Student: A valine in one of the target's loops offers a hydrophobic knob to a binder. The target is a DUF985 domain-containing protein from Basidiomycota, and the binder is a nanobody, numbered sequentially rather than by an antibody scheme.

Target: MTTSPDYMSYTIPNSVLIKQLKMIQHTEGGFFAETDRQEEQVPSPWAVGKAMRPLATSIYYLLTPDEPSGVFHMNKSATMHVLHQGRAEYTLITPGTPPKVERKVMGPNIHAGEVLQLLVPTGVWKMSRLLPKDREAAASQEDGKECYGCLITEVVFPGFVWQDHAFLTPSGFFELFRDHDSPEARELIKHVKNE

Starting nanobody: QVQLQESGGGLVQAGGSLRLSCAASGRTGSLYEMGWFRQAPGKEREFVAAVYVNDGSTYNADSVKGRFTISRDNAKNTVSLQMNSLKPEDTAVYYCAADKFPTANPNELDYWGQGTQVTVSS

The predicted pose of the binder on its target:
Amino acid sequence: MTTSPDYMSYTIPNSVLIKQLKMIQHTEGGFFAETDRQEEQVPSPWAVGKAMRPLATSIYYLLTPDEPSGVFHMNKSATMHVLHQGRAEYTLITPGTPPKVERKVMGPNIHAGEVLQLLVPTGVWKMSRLLPKDREAAASQEDGKECYGCLITEVVFPGFVWQDHAFLTPSGFFELFRDHDSPEARELIKHVKNE
Amino acid sequence: QVQLQESGGGLVQAGGSLRLSCAASGRTGSLYEMGWFRQAPGKEREFVAAVYVNDGSTYNADSVKGRFTISRDNAKNTVSLQMNSLKPEDTAVYYCAADKFPTANPNELDYWGQGTQVTVSS
């Protein structure tokens, strides 16, 4: 029997979130709904030719026990992630020699070093997932699918367009790491989208 | 890796047209975007036009809008630049470029051709 502090409670059931926020399945995994798309256009500092983009866009993004994981992807624009409830582990890969791999948990337990906001800059590969122990806990409980998850807002600036987005491919992963036999690479490739 | 080879450059009178082509060879799977840049003597390299592989959309620099048209033949991994209403200020070396991944620097694509000279005389 485990009790959590009130700030760690998963308050809104997943089925309510999906229905009330009109969320749909995302190609990256999980569920999303676009909440804002600014009409003002600005030249992107990262797009080829400083192509015009919306000033900013935002979405809700939700992981559930039924949709517990995304896949590695990148955006040319910066993305601010803001937690609403639950928790998820983010894995970030900054290209380089060697590539820099960081793991952070977005979650309400700030005393344990979890974060409420996460900025992912341009050029960084990211994926998120529910923690394995939360997936196990959800599976062991009758209403676990409703009581475990991670709801965030993502704000993309300049705003989201598909031209700025890419999924990491198996060949790109190999080029990124060069040592694809390492234990770390073997674990991470599980989260690369199959073509 | 990917090799890019331009063709179609040359000398043309103002008001004339040229069509540049760029053939991609090697490991061309999963290209993200292809495009054209140009560099005139004494000037920095500048963007001309690009096409995004995922949806086929195109983007042109303001200086060539309405005069240049980029197109891509997916089956042949070929990108073309149709250049109409050419002006002396279009004189430059034209480079084909491509990426397999989005980059944070819009002027440092992964692969570059060797360039083809376009000269527009009065």

How do they meet?

Tutor: The structures and effects on binding are all computed, so treat them as plausible guesses rather than measurements. That valine, Val48, lies against the binder's Glu33, Phe47 and Pro106. Glu33 also forms a salt bridge with target Lys76, while CDR2 hydrogen-bonds to target Trp162 and Gln163.

Student: Do Glu33Asp and Asn107Asp reduce the binder's affinity?

Tutor: No, they raise its predicted affinity. In CDR1, the shorter Asp33 still reaches target Val48 and Lys76. In CDR3, Asp107 pairs with target Lys50, where asparagine had no lasting partner. Binder Arg27 also gains a salt bridge to target Glu175. Either swap could be responsible, and both enter the template, our best design so far.

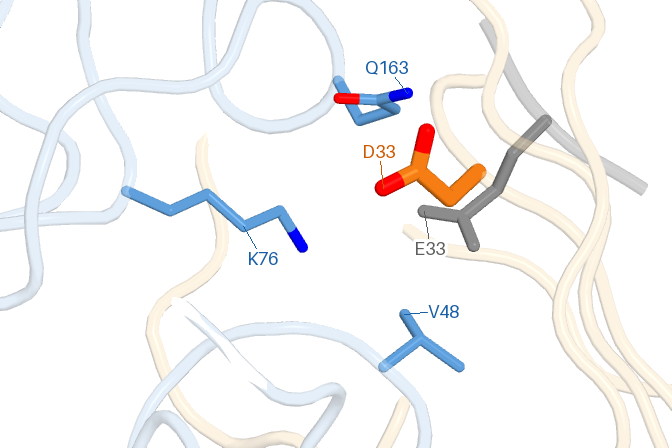
Glu33Asp beside target Val48, Lys76 and Gln163, with the old side chain gray, the new one orange and target residues blue. These views use one predicted model apiece and draw its polar contacts as dashes; only those that persist from model to model count as bonds in the text.

Student: Is the mutant with Ser30Tyr, Asp99Thr and Lys100Arg a poorer binder than the template?

Tutor: Yes, it is predicted to be poorer. Tyr30 adds contacts with target Ser171 and Gly172, and Arg100 preserves the salt bridge to target Glu175, but Thr99 gives up the one to target Lys76. No single swap can be blamed, and none is kept.

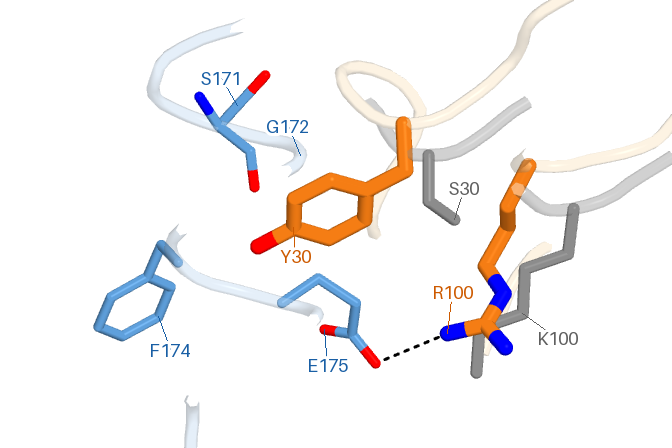
Ser30Tyr and Lys100Arg near target Ser171, Gly172 and Glu175.

Student: How does the mutant with Asp55Ser, Asp99Tyr and Pro102Leu fare?

Tutor: Far worse in the prediction, with no reliable placement on the target. In the template, Asp55 touches target Gln163, Asp99 pairs with Lys76, and Pro102 rests on Met74 and Gly123. Losing proline's rigidity might loosen CDR3, but there are no new contacts to judge by.

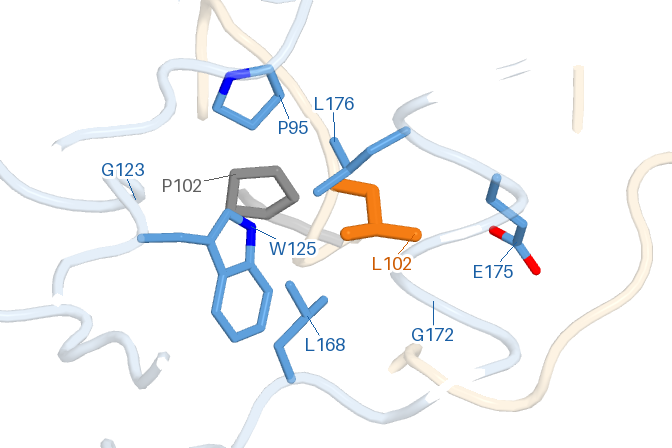
Pro102Leu with target Pro95, Gly123 and Trp125.

Student: Briefly: Tyr52Val, Ser57Thr, Phe101Ile and binding?

Tutor: They greatly impair predicted binding, leaving no trustworthy pose. The template's Tyr52 hydrogen-bonds to the backbone of target Val48, Ser57 bonds to Gln163, and Phe101 only grazes Gly172. Valine lacks tyrosine's reach and hydroxyl, a plausible but unproven cause.

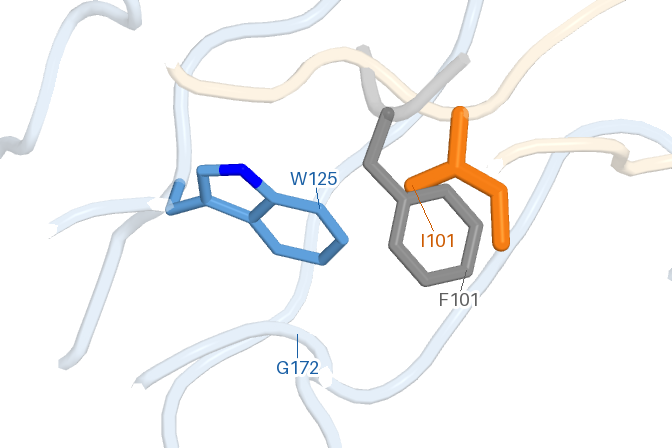
Phe101Ile near target Trp125 and Gly172.

Student: In what direction, if any, would Arg27Tyr, Gly29Gln and Leu109Phe move binding?

Tutor: Downward, as modelled. Tyr27 and Gln29 meet target Ser171, and Phe109 leans on target Val48, which leucine only brushed. However, binder positions 27, 99 and 107 lose their salt bridges, which may outweigh the added packing.

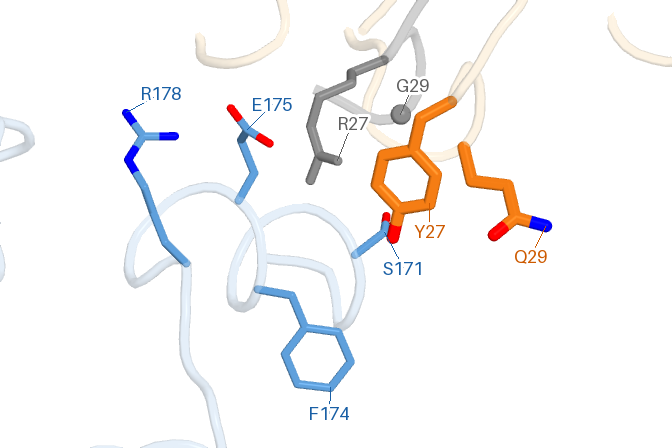
Arg27Tyr and Gly29Gln near target Ser171, Glu175 and Arg178.

Student: Do Arg27Tyr, Ser57Thr and Tyr59Leu reduce affinity?

Tutor: No, predicted affinity stays about the same, and the template stands. Thr57 retains the hydrogen bond to target Gln163, and Leu59 covers target Gly49 and Ala51 as tyrosine did. Tyr27 loses the pairing with target Glu175, so that bridge seems dispensable here, or is offset by binder Ala104 meeting target Trp46.

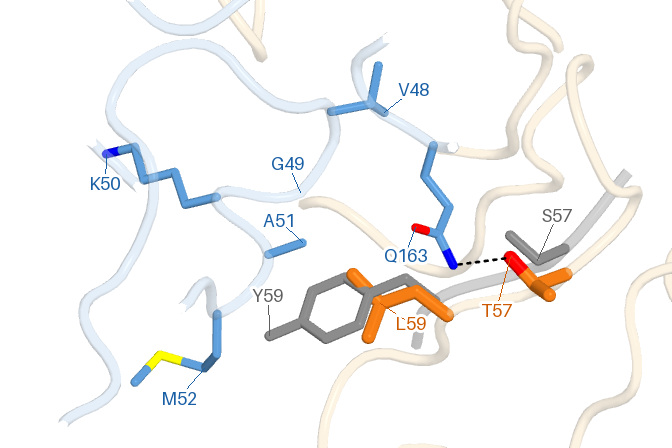
Tyr59Leu and Ser57Thr with target Gly49, Ala51 and Gln163.

Student: Do Val53Trp, Asp55Pro and Asp99Thr make a poorer binder?

Tutor: No, a better one by prediction, and all three join the template. Val53 had no stable contact, whereas tryptophan's broad ring reaches from CDR2 to target Ala166 and Thr169. Pro55 lets go of target Gln163, and Thr99 of Lys76. The new packing is the likeliest benefit, though it isn't tested alone. Asp99Thr has now appeared in both a loss and a gain.

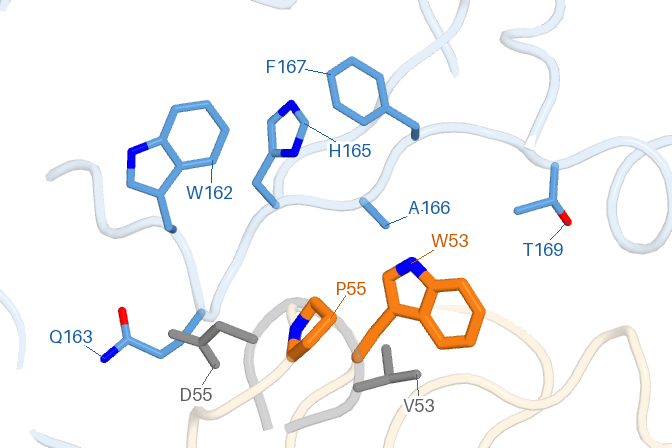
Val53Trp and Asp55Pro near target Gln163, Ala166 and Thr169.

Student: Could you describe how Arg27Gly, Ser30Gly and Tyr59Val fare together?

Tutor: They are expected to fare worse. Gly27 loses target Glu175 and Arg178, Gly30 makes only glancing contact, as serine did, and Val59 merely skims the target loop that tyrosine covered. Binder Asp107 also parts from target Lys50. The smaller side chains probably leave too little contact.

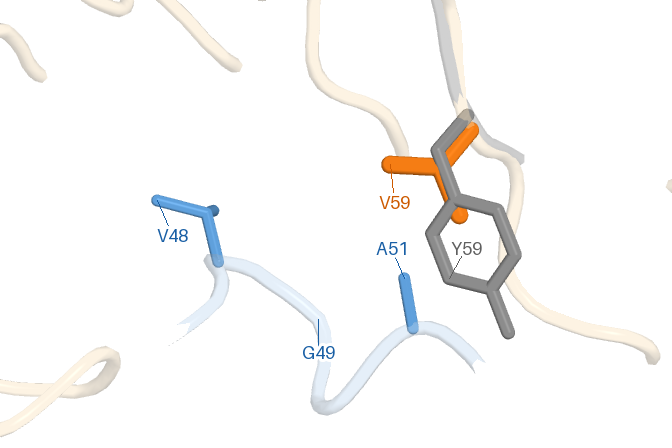
Tyr59Val beside target Val48, Gly49 and Ala51.

Student: In short, what does Tyr59Thr alone do to binding?

Tutor: It impairs computed binding. Thr59 touches target Ala51 but no longer Gly49. Taken with the leucine and valine mutants, this suggests that position 59 needs enough length to span both, though not necessarily a ring.

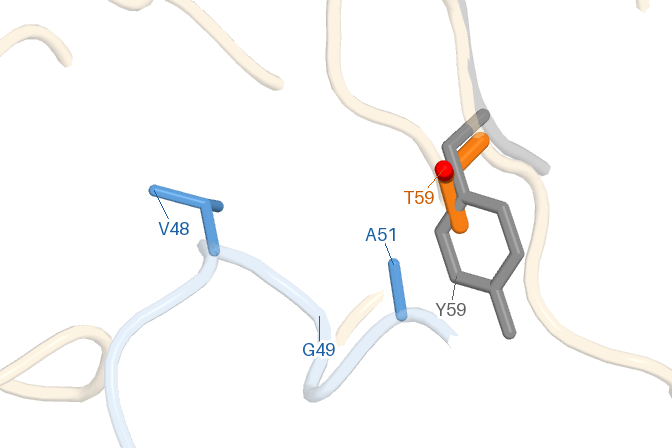
Tyr59Thr beside target Val48, Gly49 and Ala51.

Student: Which way, if any, would Arg27Tyr and Ala50Leu move binding?

Tutor: Sharply downward in the prediction, with no dependable pose. Arg27Tyr removes the bridge to target Glu175, but an earlier mutant tolerates that. Suspicion falls on binder position 50, where alanine sits against target Val48 and leucine may not fit.

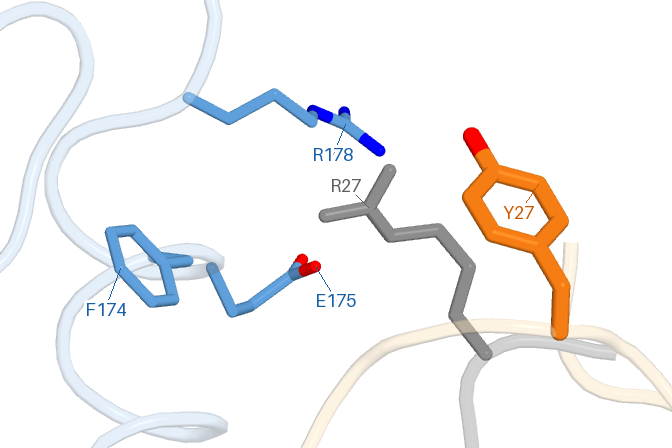
Arg27Tyr near target Glu175 and Arg178, with the mutant laid onto the template's pose.

Student: Do Tyr32Phe, Asp33Glu and Tyr52Phe reduce affinity?

Tutor: Yes, they reduce modelled affinity, and the binder shifts. Phe32 moves from target Trp125 to Met74 and Lys76, while Glu33 keeps its salt bridge. Phe52, lacking a hydroxyl, loses the bond to target Val48 and settles by Lys76 and Asp164 through Ala166. Binder Trp53 and Asn54 lose their respective holds on target Ala166 and Trp162, so a displaced CDR2 may be the cost.

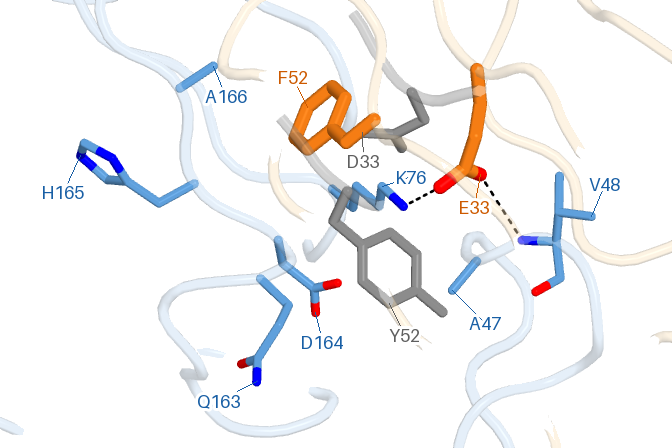
Tyr52Phe and Asp33Glu with target Val48, Lys76 and His165.

Student: Is the Leu109Ile mutant a poorer binder than the template?

Tutor: No, it is predicted to be far better, and it becomes the template. Leu109, in CDR3, touched target Val48, yet Ile109 has no persistent contact, so its own contacts don't explain the gain. The pose shifts: binder Tyr32 gains target Met74 and a hydrogen bond to Lys76, and binder Pro102 meets target Trp46, while a few other contacts go. Isoleucine branches closer to the backbone and perhaps reshapes the loop.

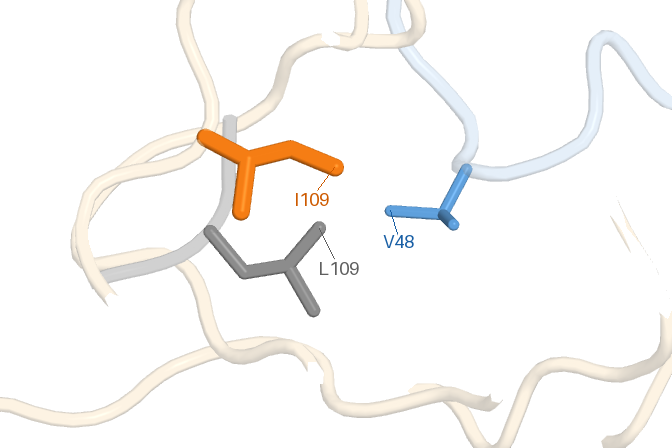
Leu109Ile with target Val48.

Student: How does Arg27Asp with Tyr32Lys fare?

Tutor: Far worse, as computed, and no convincing complex emerges. Arg27 paired with target Glu175, and Tyr32 bonded to target Lys76. Each swap puts a like charge near the former partner, so repulsion is a reasonable guess.

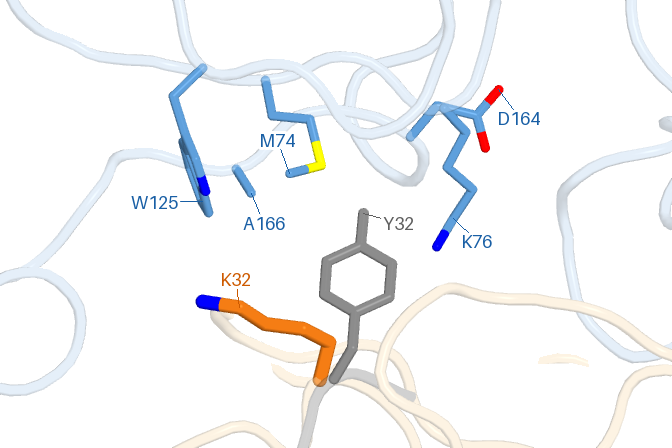
Tyr32Lys near target Met74 and Lys76, with the mutant laid onto the template's pose.

Student: Briefly: Asp33Glu, Asn54Ser, Phe101Met and binding?

Tutor: They severely impair predicted binding. Glu33 keeps target Lys76 and Met101 keeps target Pro95, but Ser54 loses asparagine's hydrogen bond to the backbone of target Trp162 and its contact with His165. Binder Tyr32 also stops bonding to Lys76. Those lost bonds may account for the drop.

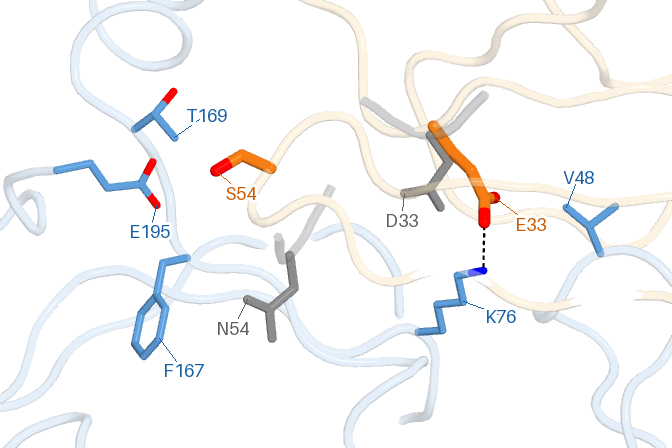
Asn54Ser and Asp33Glu with target Lys76, Phe167 and Thr169, the template laid onto the new pose.

Student: In what direction, if any, would Tyr32Asp and Asp33Phe move binding?

Tutor: Steeply downward by prediction, without a credible pose. The swaps remove the ring lying on target Met74 and the existing salt bridge to target Lys76. An acid one position over apparently cannot substitute.

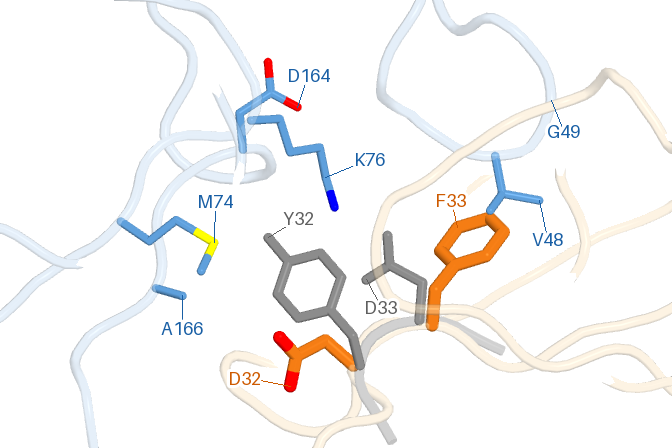
Tyr32Asp and Asp33Phe near target Val48, Met74 and Lys76, with the mutant laid onto the template's pose.

Student: Which design comes out best overall?

Tutor: The template carrying Glu33Asp, Val53Trp, Asp55Pro, Asp99Thr, Asn107Asp and Leu109Ile. It is predicted to bind far better than the starting nanobody, with a confidently modelled interface.

Final nanobody: QVQLQESGGGLVQAGGSLRLSCAASGRTGSLYDMGWFRQAPGKEREFVAAVYWNPGSTYNADSVKGRFTISRDNAKNTVSLQMNSLKPEDTAVYYCAATKFPTANPDEIDYWGQGTQVTVSS

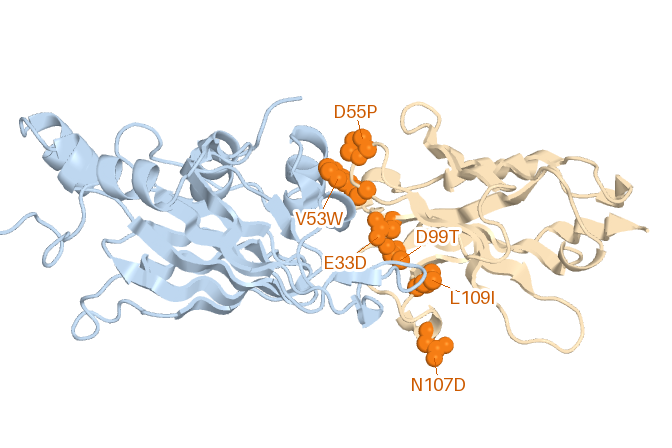
The final complex, with the target pale blue, the binder pale orange and side chains that differ from the start as orange spheres.

Student: So what does this target want from a binder?

Tutor: The predictions favor enclosing target Val48 with the binder's Phe37, Phe47, a small Ala50 and Tyr52, which also bonds to the valine's backbone. A long side chain at binder position 59, tyrosine or perhaps leucine, covers the same target loop, while binder Thr103 and Ala104 hold it backbone to backbone. Target Lys76 suits an aspartate at binder position 33 and a tyrosine at 32. On the target stretch from Trp162 to Thr169, the favored partners are a broad Trp53 and a hydrogen-bonding Asn54. Binder Ile109 seems to help indirectly.

The predictions argue against short side chains at binder position 59. Less certainly, since those swaps come in groups, they disfavor bulk at 50, replacing Tyr52, Asn54 or Pro102, and placing like charges opposite target Lys76 or Glu175.